# Nanobody design against a bacterial heme-binding protein

This site on a bacterial heme-binding protein posed a problem of mixed chemistry. Its helices and loops put aromatic and aliphatic side chains alongside acidic ones, so a binder had to cover greasy surface without leaving buried charges unpaired. The binder was a 118-residue nanobody, numbered sequentially along its chain, as was the target. All structures and binding outcomes here were computed, and none was measured.

Target sequence: MFDSRWAFSALASFVLATLTAGPLLAQPRGIPTPPPGPTMEQALSALDAARRAADTAGVKLSCAVVDSRGDLIALARMDGARFYTTDVARGKAALSAMFGQPSGNLGPFASSPAFENFNEAAQTPLYPFQGALPITRNGETIGAMGCSGAASQQDEDAVSAALDRF

Starting design: QVQLQESGGGLVQAGGSLRLSCAASGTIILIQRIGWYRQAPGKERELVAGISRFGVTKYADSVKSRFTISRDNAKNTVYLQMNSLKPEDTAVYYCAARVRYRGTTYYWGQGTQVTVSS

In the starting model, the binder's CDR1 lay against the target's F83, Y84, V88 and F129, while CDR2 reached from F129 to E116. Binder residues R33, R98 and R102 formed salt bridges with the target's E116, E120 and D87, respectively.

Design 1. The binding prediction for Y101→W, in CDR3, was a loss relative to the start. Tyrosine had packed against the target's helical F83 and D87, and tryptophan touched the same pair. The larger ring found no new partner, but the contacts did not explain the decline.

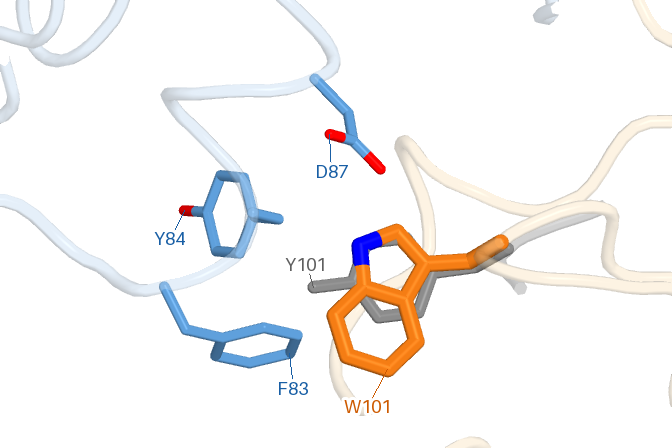
Y101→W beside the target's F83, Y84 and D87, with the old side chain gray, the new one orange and target residues blue. Throughout, dashed lines are the polar contacts of just the one model drawn; the text counts only contacts that most of the models share.

Design 2. With T27→I in CDR1 and R53→M and V56→A in CDR2, the predicted interaction benefited. Position 27 still met the target's F83 and Y84, and position 53 still met F129, both now with nonpolar side chains that plausibly suited those rings. Position 56 drew back from the target's S112, P113 and E116, keeping only S111, while the binder's Y101 gained contact with Y84. No single mutation could be credited, and all three were carried forward.

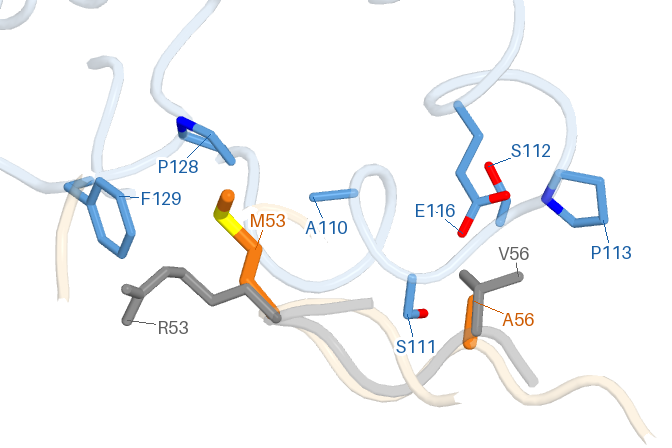
V56→A and R53→M with the target's S111, S112, P113, E116 and F129.

Design 3. Once Y101→N was introduced, binding was expected to fall far below the best design so far. The tyrosine had covered the target's F83, Y84 and D87, whereas asparagine only grazed F83 and D87. A small amide probably could not replace the ring's broad packing face, and a new salt bridge from the binder's R33 to the target's E120 did not compensate.

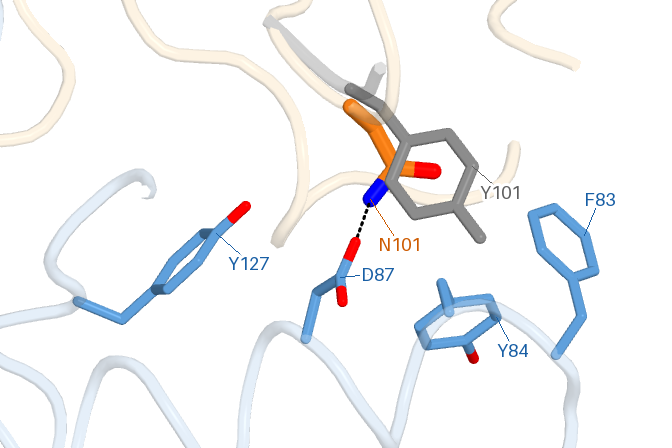
Y101→N near the target's F83, Y84 and D87.

Design 4. The prediction for I29→F, in CDR1, was a large loss. Isoleucine had touched the target's Y84, V88 and F129 together, but phenylalanine reached only F129. Both residues are hydrophobic, so shape was the likely problem, with a flat ring fitting poorly where a compact, branched side chain had sat.

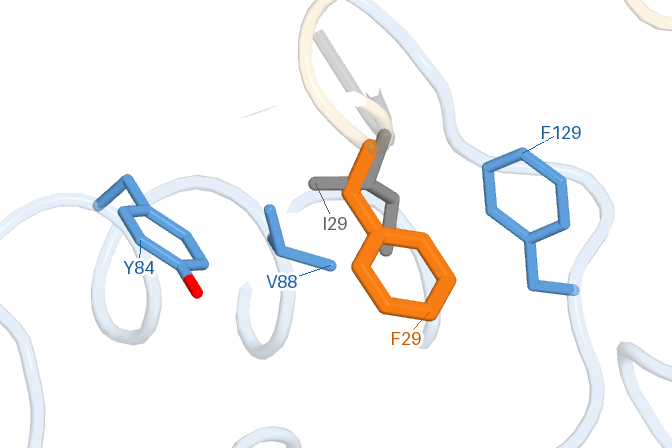
I29→F among the target's Y84, V88 and F129.

Design 5. The modelled interaction suffered badly with L30→F, F54→Q and R98→S, one mutation in each CDR. F30 added the target's V88 to leucine's contacts with Y84 and Y127. Q54 kept the target's A110, S111 and P128 but lost G107 and F129, and S98 gave up the E120 salt bridge without finding a stable partner. The binder shifted, its I29 leaving F129 and its Y101 leaving Y84, although its R33 picked up E120. Lost ring packing and the altered charge pairing could both have contributed.

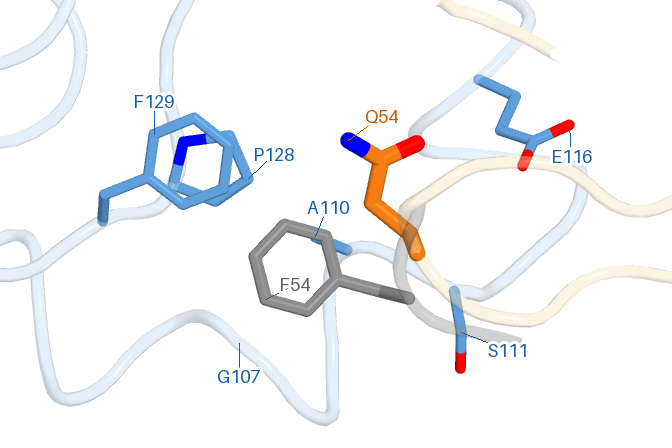
F54→Q with the target's G107, A110, S111, P128 and F129.

Design 6. With I29→F, A56→H and R98→Y together, binding was expected to drop sharply. The model gave no reliable placement of the binder, so new contacts could not be read. The replaced residues had supplied packing on the target's Y84, V88 and F129, a contact with S111, and the E120 salt bridge. I29→F had already fared badly alone, leaving the effects of the other two unresolved.

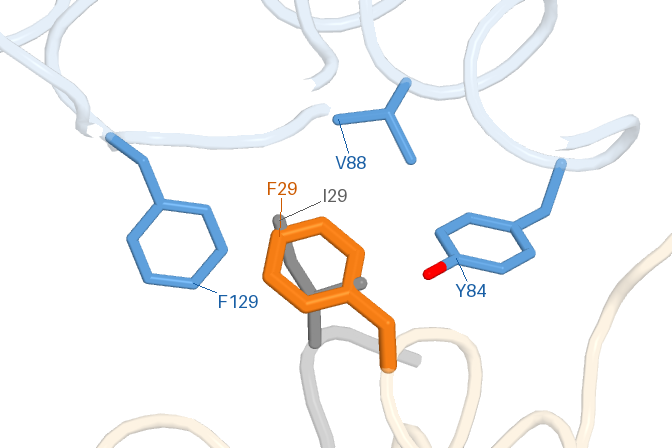
I29→F with the target's Y84, V88 and F129.

Design 7. The prediction for F54→V, Y101→T and R102→T was a heavy loss, and the binder's position was again uncertain. F54 had spanned the target's G107, A110, S111, P128 and F129, Y101 had covered F83, Y84 and D87, and R102 had paired with D87. Three short side chains probably could not stand in for two rings and a charge.

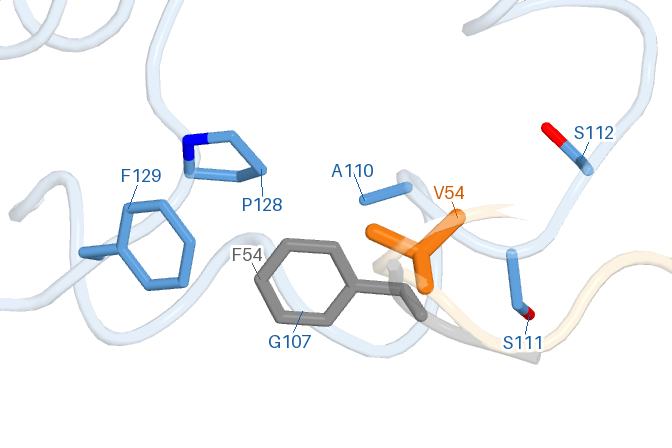
F54→V, with the variant laid onto the earlier design's pose, near the target's A110, S111, P128 and F129.

Design 8. The predicted interaction was essentially unaffected by M53→W. Methionine and tryptophan each packed against the target's loop residue F129 alone. The position apparently had room for a large ring, but extra bulk brought no advantage, and methionine was retained.

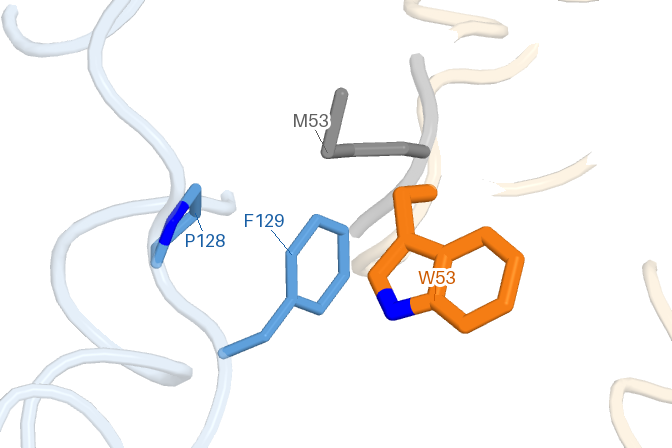
M53→W beside the target's P128 and F129.

Design 9. Once A56→G, R100→K and Y101→G were combined, binding was expected to decrease steeply, and no dependable complex emerged. The binder's R100 had hydrogen-bonded to the backbone of the target's N119 and A122 and packed against E120 and P125. Lysine keeps the charge but lacks arginine's spread of hydrogen-bond donors. The glycines removed side chains that had touched the target's S111 and its F83, Y84 and D87, and may have loosened the loops. The blame could not be divided.

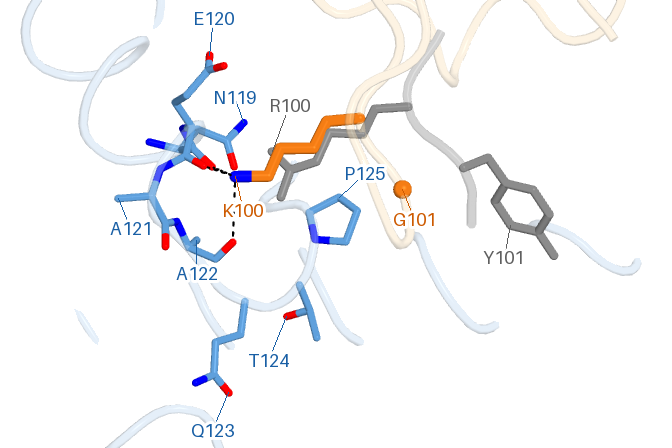
R100→K and Y101→G, with target residues N119 through P125.

Design 10. The prediction for M53→Y was a gain, and the mutation was carried forward. Tyrosine had the same single partner as methionine, the target's F129. Its ring may have fitted that phenyl group better, but tryptophan had not helped, so aromaticity alone was no explanation. The contacts did not distinguish the three.

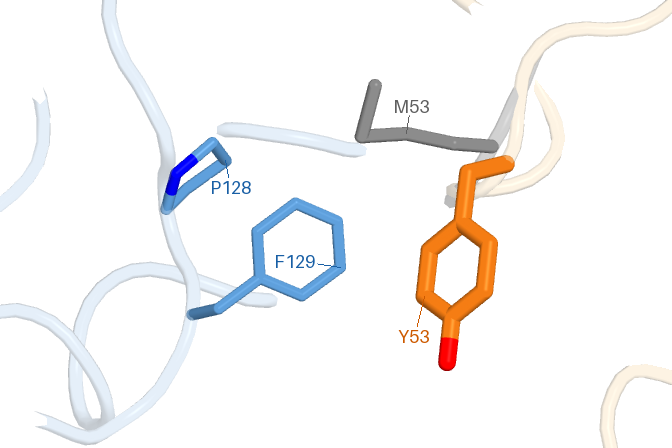
M53→Y beside the target's P128 and F129.

Design 11. With L30→I, Y53→N and A56→V, the computed interaction suffered greatly. I30 kept the target's Y84 but lost Y127, and N53 made only marginal contact with F129. Alanine 56 had been touching the target's E116 in the best design so far, and valine added S112 and P113. Weaker packing on the two aromatic loop residues was a plausible cause, though no mutation was isolated.

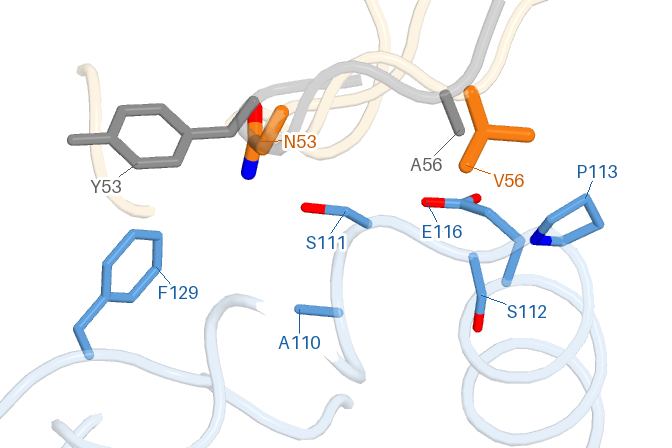
A56→V and Y53→N with the target's S112, P113, E116 and F129.

Design 12. With Y53→Q, R100→V and Y101→E, binding was expected to decrease greatly, and the binder could not be placed with confidence. The mutations removed the rings that had met the target's F129 and F83, along with the side chain that had hydrogen-bonded to N119 and A122. A glutamate near the target's D87 might also have been repelled.

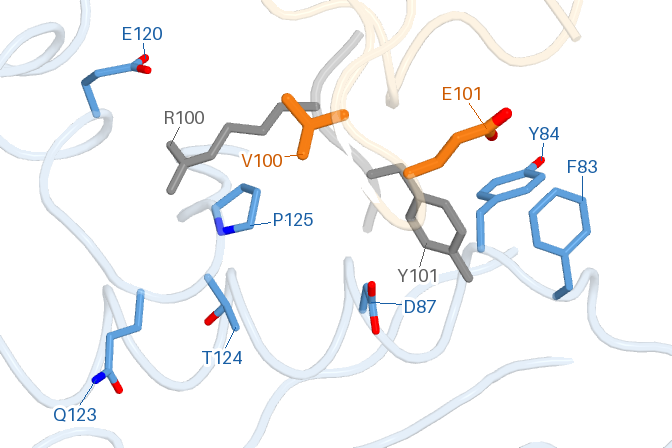
R100→V and Y101→E, with the variant laid onto the earlier design's pose, near the target's F83, D87, E120 and P125.

Design 13. The prediction for R100→I was a loss. Isoleucine still packed on the target's P125 and gained a backbone hydrogen bond with Y127, but arginine's bonds to the N119 and A122 backbone and its contact with E120 disappeared. The binder's S52 also lost its hydrogen bond to the target's E116. This stretch seemed to favor a long hydrogen-bond donor over a purely nonpolar side chain.

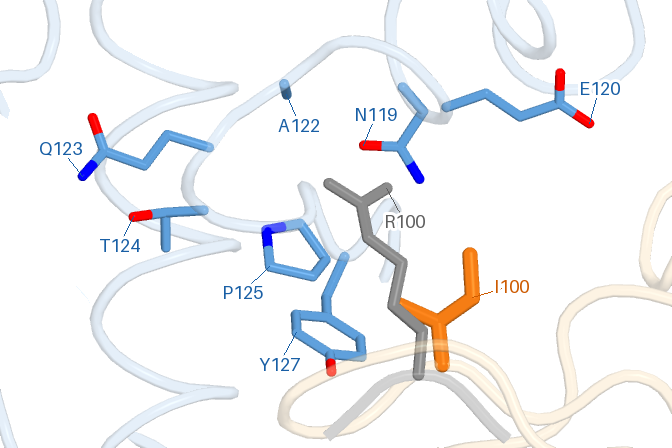
R100→I with the target's N119, E120, A122, P125 and Y127.

Design 14. The modelled interaction suffered with I29→L. Like phenylalanine, leucine kept the target's F129 and lost Y84 and V88. Because leucine and isoleucine are isomers, the result suggested that branching close to the backbone let isoleucine meet all three.

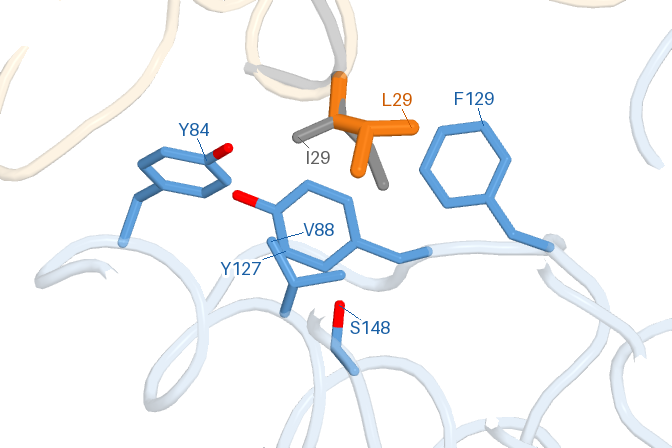
I29→L among the target's Y84, V88 and F129.

Design 15. Once F54→H was introduced, binding was expected to rise above the best design so far, and the mutation was kept. Histidine preserved phenylalanine's packing on the target's G107, A110, S111, P128 and F129 and added a hydrogen bond to the P128 backbone. The likely advantage was a ring that could both fill the space and satisfy a polar backbone group.

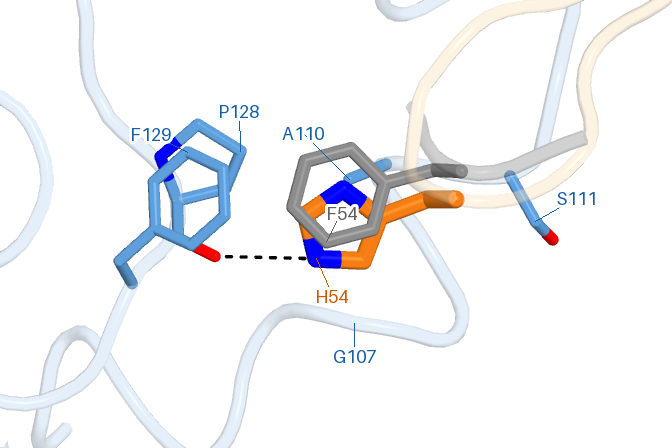
F54→H with the target's G107, A110, S111, P128 and F129.

Design 15 was the best overall. It differed from the start by T27→I, R53→Y, F54→H and V56→A, had a confidently modelled interface, and was predicted to bind far better.

Final design: QVQLQESGGGLVQAGGSLRLSCAASGIIILIQRIGWYRQAPGKERELVAGISYHGATKYADSVKSRFTISRDNAKNTVYLQMNSLKPEDTAVYYCAARVRYRGTTYYWGQGTQVTVSS

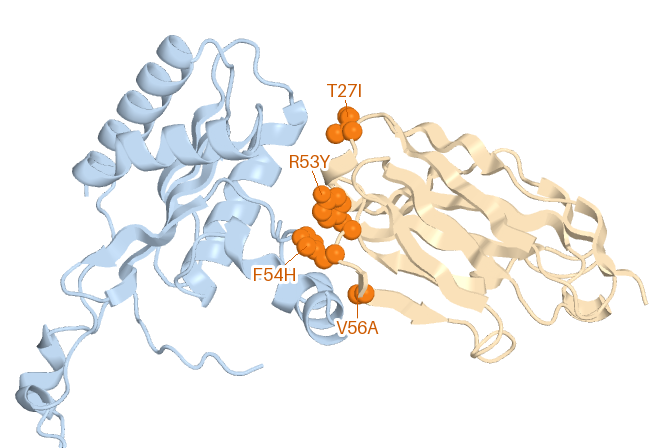
The final complex, with the target pale blue, the binder pale orange and side chains that differ from the start shown as orange spheres.

The predictions favored close-fitting side chains on the target's aromatic patch. Binder I29 bridged the target's Y84, V88 and F129, Y101 covered F83, Y84 and D87, and Y53 met F129. At position 54 they favored histidine, a ring able to hydrogen-bond to the target's P128 backbone, and at position 100 arginine, reaching the backbone of N119 and A122. The binder's I27, L30 and A56 and the salt bridges from R33, R98 and R102 to the target's E116, E120 and D87 completed the interface, although none was tested alone. The changes to avoid, on these predictions, were leucine or phenylalanine at 29, tryptophan or asparagine at 101, isoleucine at 100, and combinations that stripped away ring packing and arginine contacts together.